# Mutations in a nanobody modelled against the ASCC3 SEC63 domain

The nanobody covered a surface where a helix bearing acidic and amide side chains met a proline-containing loop. This surface belonged to the SEC63 domain of activating signal cointegrator 1 complex subunit 3 (ASCC3) from *Dictyostelium discoideum*. All structures and changes in binding reported here were predicted, not measured.

Target sequence: PMSMGKIASFYYLNYKTVQNFSDNIKRDSDIKTLLRVLSDAAEYSEFPVRHNEEILNQELNENLPIKIGNYEDSHTKVHLLLQAHFQRCPLPITDFTTDTKSALDQGIRILQAMIDVSFEYGYFATAIQVIRLLQMLVQGRWDYDSSLMTLPHINKDFAD

Starting nanobody sequence: EVQLVESGGGLVQAGGSLRLSCAASGFTFRIFVMGWYRQAPGKQRVVVASINGNGDTGYSNSVKGRFTISRDNAKNTVYLQMNSLKPEDTAVYYCAKVRGRRLNPGPEAVSYWGQGTQVTVSS

Predicted structure:
């Protein structure tokens, strides 16, 4: 549709990314859903998953609150690196530090687009959640440090 | 495939010192919290000290000021320097790979245990 094409052009985003926003962002989307939408962006489809990183991704997920799986997938790696950034986890190799910077640079623009799309569709509660996710990305910490009821349960060390 | 091999336990007089070592293999050591836990006869296994990949440490109140945990990520080894030992420190000491990033979690957070090394402190 023309509306999705206009949004993609305005934010310099792949049409598939904006289509994914339309398909998966809802009136009441939570942070977990929105992080998935972010990491699934087409802009991350060529994100590097190098030889033997699958095992490192699996180990990294052991320390992170959201379990995702499919550790050879580029979108999975982005999701894990964003979580590690919020958790301030040590990374297994220096390539992951460089990869995180790449993921963050793209992530700011994608989140800004997600905010504007949410407002355009009248999903104001979701727009607030995307703003919170953007704040988490910029601050490098989970928003559960602000004592939100839903986020504290997710961000406890997996109820160890 | 994960292995944690403790060494350095033994018999020592009260007031003495011991240094425990734990050689780790089969996982990416640097990203995990490592811990020392102990189990006295007839007691539950409890945390003694822990250290995360960034070098931040936590200690139980009973050992603060006497024990120092450290790690060498190049050698995949975690250490426990135990000074001013007391008879109540007598226990089997276990090296542990810990899930998550919390310091000093209970034993329920441990994903792998070493076999343990006996520390006996005589009067």

Residues were numbered sequentially along each chain, without an antibody scheme. In the nanobody's first binding loop, CDR1, Thr28 hydrogen-bonded to target Glu59 and rested against Pro92. Binder Ile31 lay against target Glu59, Pro90 and Pro92 and made a backbone hydrogen bond to Asn63, while binder Phe32 covered target Glu59, Glu62 and Asn63. In CDR3, Lys97 formed a salt bridge with target Glu62, and Arg101 leaned on target Gln87.

Each variant was built on, and compared with, the best design so far, termed the incumbent.

## 1. Positions 32 and 102

The variant combining phenylalanine 32 to tyrosine and arginine 102 to glutamate was predicted to be strongly affinity-reducing. Binder Phe32 had covered the target helix, whereas Arg102 had no stable partner. An added hydroxyl may have fitted poorly against that helix, but no reliable pose emerged to support this inference.

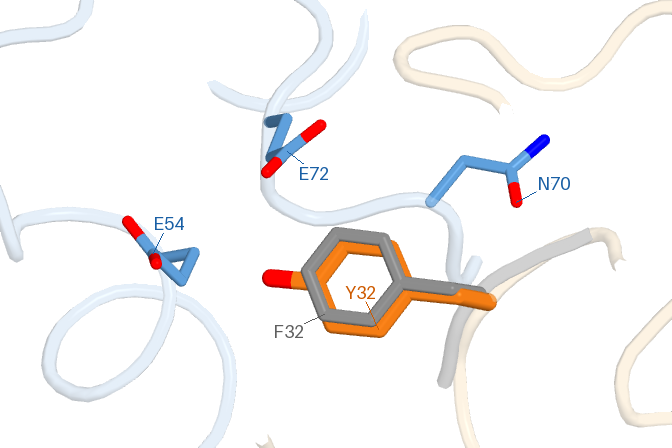
Phenylalanine 32 to tyrosine, with the old binder overlaid on the new pose, the old side chain gray, the new one orange, and target Glu54, Asn70 and Glu72 blue. Only one of the repeated predictions is pictured each time, with dashes for its possible hydrogen bonds; some don't hold up in repeat predictions, and the text doesn't count them.

## 2. Positions 100, 101, 102 and 111

With glycine 100 to threonine, arginine 101 to serine, arginine 102 to glutamate and serine 111 to alanine, predicted binding was essentially unaffected. Binder Ser101 kept the contact with target Gln87 and added hydrogen bonds to it and Asn63. Binder Glu102 hydrogen-bonded to target Asn155 but approached the like-charged Asp157, which may have offset the gains.

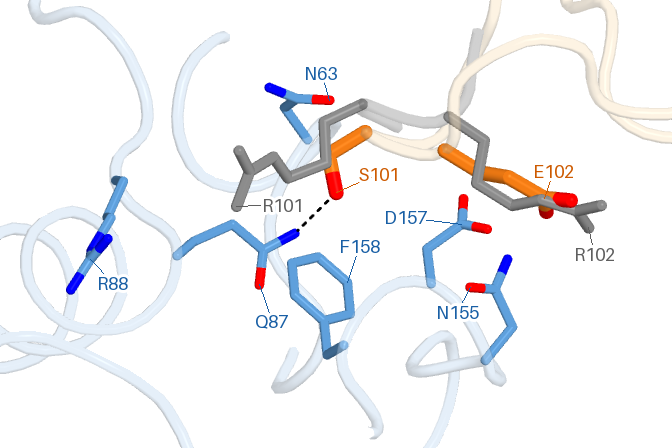
Arginine 101 to serine and arginine 102 to glutamate, with target Asn63, Gln87, Asn155 and Asp157.

## 3. Positions 101 and 105

Arginine 101 to leucine with proline 105 to valine helped predicted binding, and this variant became the incumbent. Where binder Arg101 had rested on target Gln87 alone, Leu101 met Asn63, Gln87 and Cys89, suggesting that a compact nonpolar side chain suited this junction of helix and loop. Binder position 105 had no lasting contact before or after, but the two mutations were not separated here.

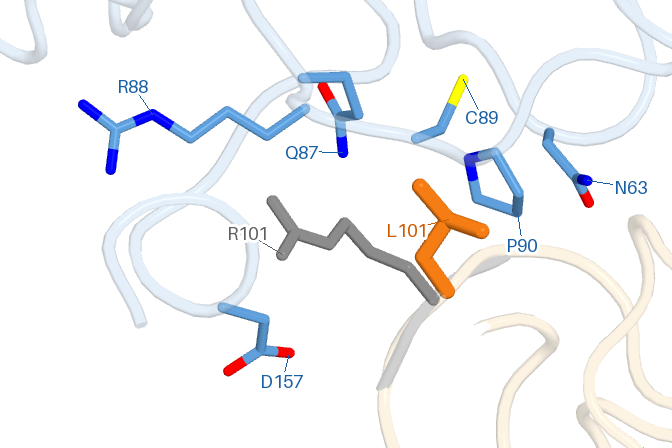
Arginine 101 to leucine, with target Asn63, Gln87 and Cys89.

## 4. Position 102

For arginine 102 to glutamate alone, computed binding remained about that of the incumbent. The arginine had only grazed target Asp157, and the glutamate found no stable partner. This tolerance pointed to binder Tyr32 as the likelier cause of the loss in variant 1.

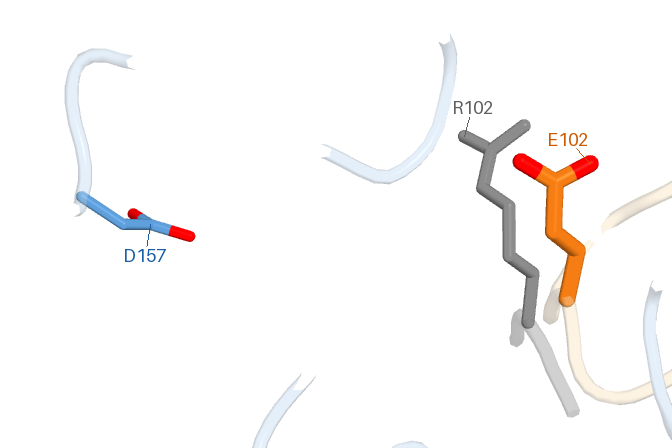
Arginine 102 to glutamate, with target Asp157.

## 5. Positions 32, 98, 100 and 102

The expected effect of phenylalanine 32 to tyrosine, valine 98 to isoleucine, glycine 100 to threonine and arginine 102 to leucine was much weaker binding. In the incumbent, Phe32 lay on the target helix and Gly100 made a backbone hydrogen bond to target Asn63. The variant could not be placed with confidence. Tyr32 was again suspect, although not isolated.

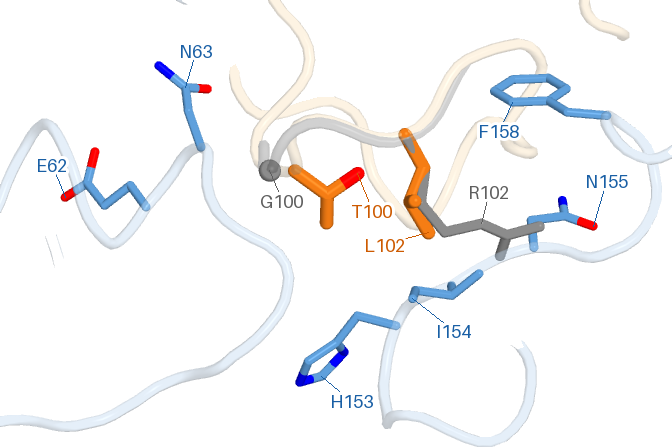
Arginine 102 to leucine and glycine 100 to threonine, with the old binder overlaid on the new pose and target Glu62, Asn63, His153 and Phe158 shown.

## 6. Positions 99 and 109

Prediction placed arginine 99 to lysine with alanine 109 to phenylalanine roughly level with the incumbent. Neither position engaged the target steadily before or after. Binder Arg102 gained a hydrogen bond to the backbone of target His153 and contact with Ile154, without evident benefit.

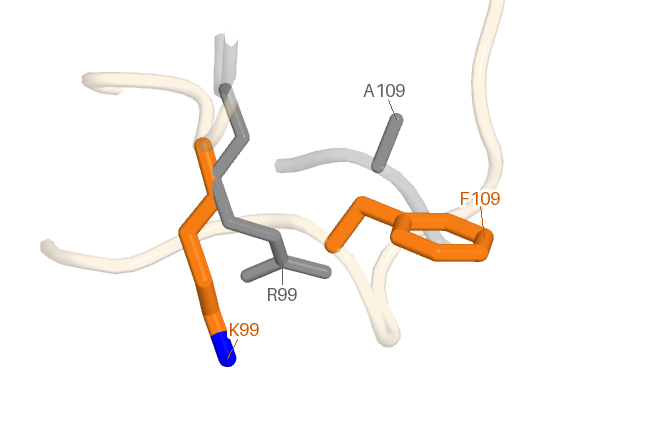
Arginine 99 to lysine and alanine 109 to phenylalanine, with no target residue near enough to draw.

## 7. Positions 58, 98, 99 and 102

Glycine 58 to phenylalanine, valine 98 to leucine, arginine 99 to lysine and arginine 102 to glutamate were together predicted to be affinity-enhancing, and all were carried forward. The pose shifted: binder Lys99 now brushed target Glu62 and Asn63, while binder Phe58, Leu98 and Glu102 had no persistent contacts. These contacts did not explain the gain, which may have reflected altered loop shape.

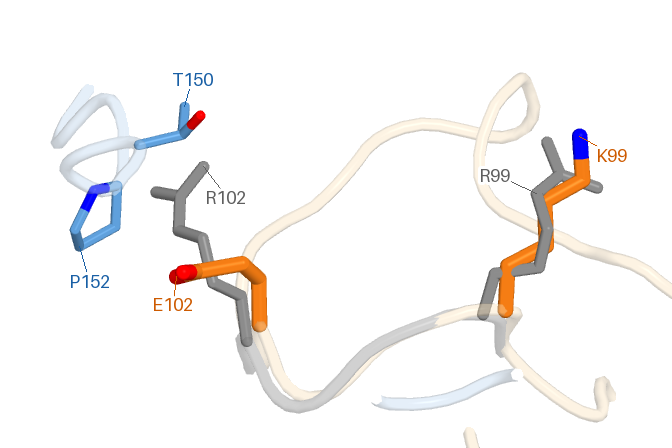
Arginine 102 to glutamate and arginine 99 to lysine, with the old binder overlaid on the new pose and target Thr150 and Pro152 shown.

## 8. Position 102

With glutamate 102 to isoleucine, predicted binding suffered. Neither side chain held a contact with the target, but the pose moved. A hydrophobic, β-branched residue may have disturbed a stretch of CDR3 that had accepted either charge.

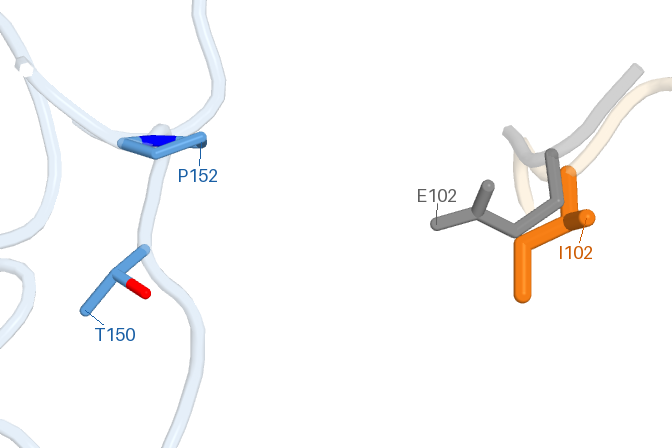
Glutamate 102 to isoleucine, with target Thr150 and Pro152.

## 9. Position 109

Alanine 109 to phenylalanine did not appreciably change modelled binding. Unlike the alanine, the ring lay against target Pro152 and His153. Binder Glu102 also reached target Leu151, and binder Glu108 reached target Asn155 and Phe158. As in variant 6, extra contact with this target loop brought no advantage.

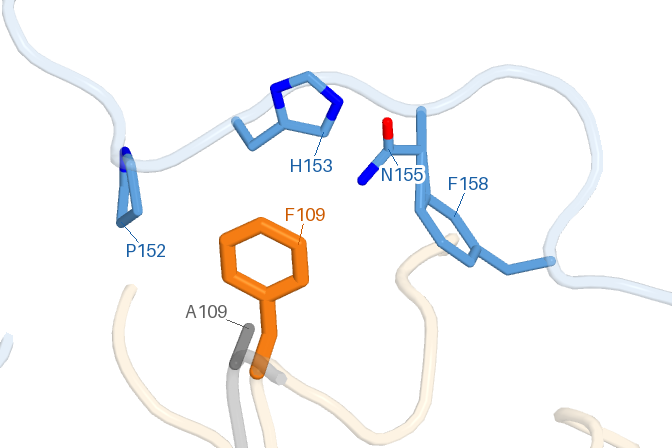
Alanine 109 to phenylalanine, with target Pro152, His153, Asn155 and Phe158.

## 10. Positions 27, 32, 100 and 104

For phenylalanine 27 to threonine, phenylalanine 32 to histidine, glycine 100 to tyrosine and asparagine 104 to leucine, computed binding deteriorated sharply. Binder His32 hydrogen-bonded to target Asn63 but lacked the broad packing of phenylalanine, and the salt bridge from binder Lys97 to target Glu62 disappeared. New contacts, including a hydrogen bond from Thr27 to target Glu59 and packing of Tyr100 against target Leu151 and His153, apparently could not compensate.

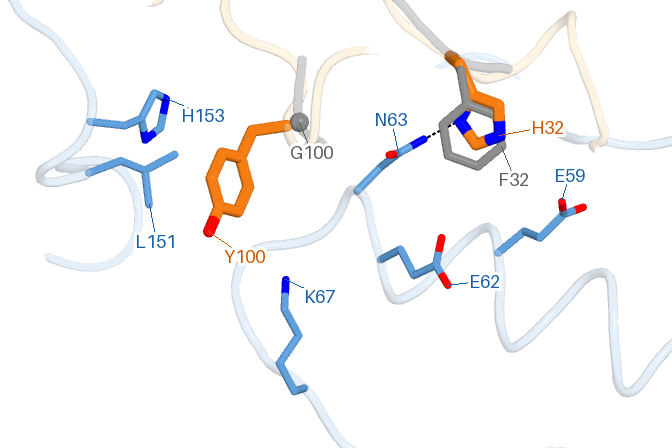
Phenylalanine 32 to histidine and glycine 100 to tyrosine, with target Glu59, Glu62, Asn63, Leu151 and His153.

## 11. Position 33

The expected effect of valine 33 to threonine was stronger binding, and the mutation was retained. Neither residue contacted the target steadily, so the gain had no direct explanation. Exchanging a methyl for a hydroxyl may have helped to position the neighbouring binder Phe32.

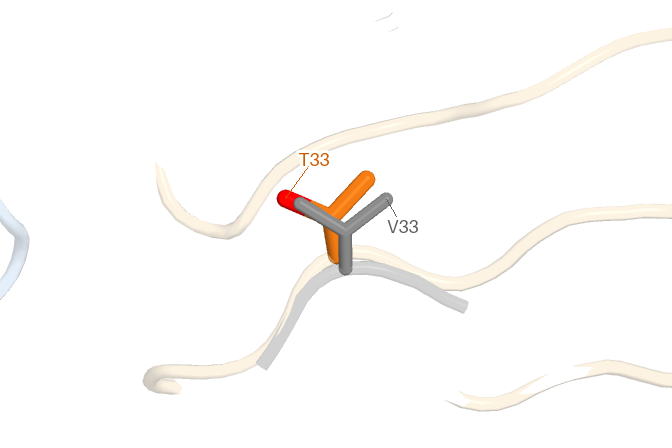
Valine 33 to threonine, with no target residue near enough to draw.

## 12. Positions 99, 102, 105 and 109

Lysine 99 to arginine, glutamate 102 to arginine, valine 105 to proline and alanine 109 to leucine together placed predicted binding below the incumbent's. Binder Val105 had by now settled against target His153, a contact that proline lacked. The pose shifted, separating binder Thr28, Ser62 and Leu101 from target Pro92, Asp160 and Gln87, respectively. Gains that included a salt bridge from binder Arg102 to target Asp160 appeared insufficient.

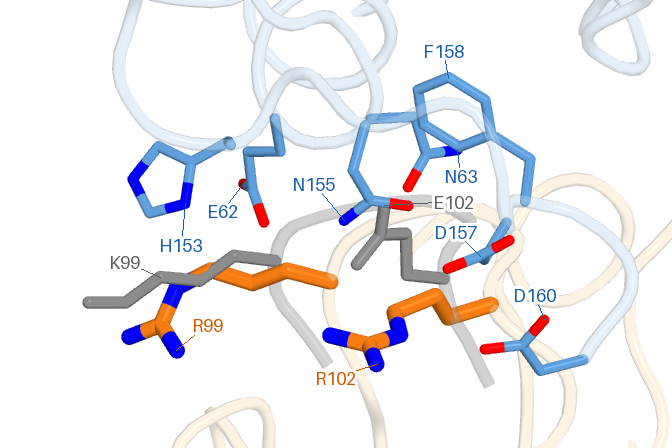
Glutamate 102 to arginine and lysine 99 to arginine, with target Glu62, Asn63, His153 and Asp160.

## 13. Position 105

Valine 105 to proline alone was predicted to be affinity-reducing. Contact with target His153 was again lost as the pose moved, and binder Phe32, Ser62 and Leu101 parted from target Asn63, Asp160 and Gln87, respectively. Proline restricts the backbone and may have redirected CDR3. The result suggested that valine had contributed to the gain in variant 3.

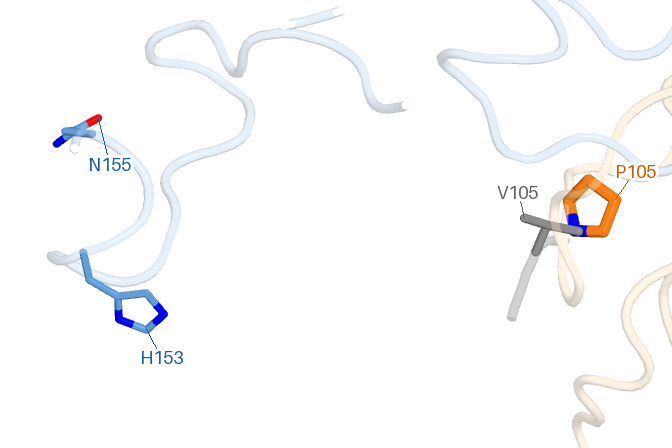
Valine 105 to proline, with target His153 and Asn155.

## 14. Positions 32, 99, 100 and 101

With phenylalanine 32 to tyrosine, lysine 99 to arginine, glycine 100 to threonine and leucine 101 to alanine, predicted binding suffered severely. As with every Tyr32 variant, no dependable pose was obtained. Alanine also removed most of the side chain that had met target Asn63, Gln87 and Cys89, so the loss could not be assigned to one mutation.

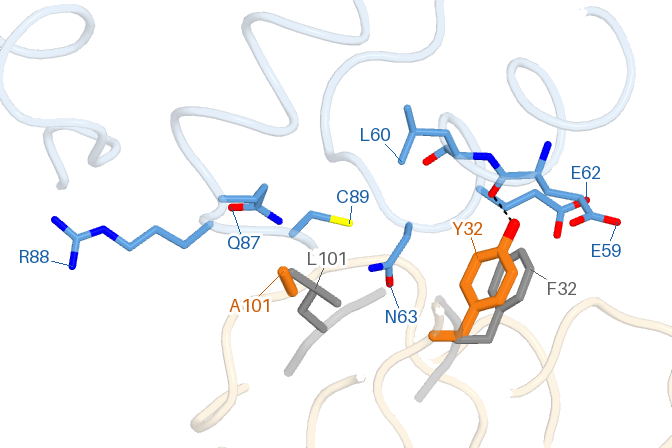
Phenylalanine 32 to tyrosine and leucine 101 to alanine, with target Glu59, Glu62, Asn63, Gln87 and Cys89.

## Final design and target preferences

Variant 11 was the best overall, with predicted binding far above that of the starting nanobody. It carried the new residues Thr33, Phe58, Leu98, Lys99, Leu101, Glu102 and Val105.

Final sequence: EVQLVESGGGLVQAGGSLRLSCAASGFTFRIFTMGWYRQAPGKQRVVVASINGNGDTFYSNSVKGRFTISRDNAKNTVYLQMNSLKPEDTAVYYCAKLKGLELNVGPEAVSYWGQGTQVTVSS

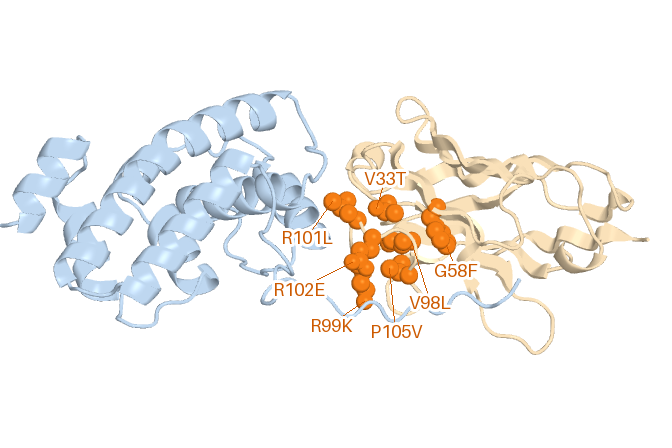
The final complex, with the target pale blue, the binder pale orange and side chains differing from the start as orange spheres.

The predictions favored a binder anchored on target Glu59, Glu62 and Asn63 and the loop from Pro90 to Pro92. The binder met these with a hydrogen-bonding Thr28, an aliphatic Ile31 and a cationic Lys97, none of which was varied, and with a nonpolar aromatic Phe32. In CDR3, aliphatic residues were favored at 101, against target Asn63, Gln87 and Cys89, and at 105, against target His153, although only the latter was tested alone. Binder Thr33 appeared to help indirectly. Polar contacts completed the interface, from binder Asn54 to the backbone of target Arg88, and from framework Arg38 and Ser62 to target Asp160.

The predictions disfavored proline at binder position 105, isoleucine at 102, and every combination containing tyrosine or histidine at 32. They favored preserving the packing and salt bridge on the target helix over adding further contacts around it.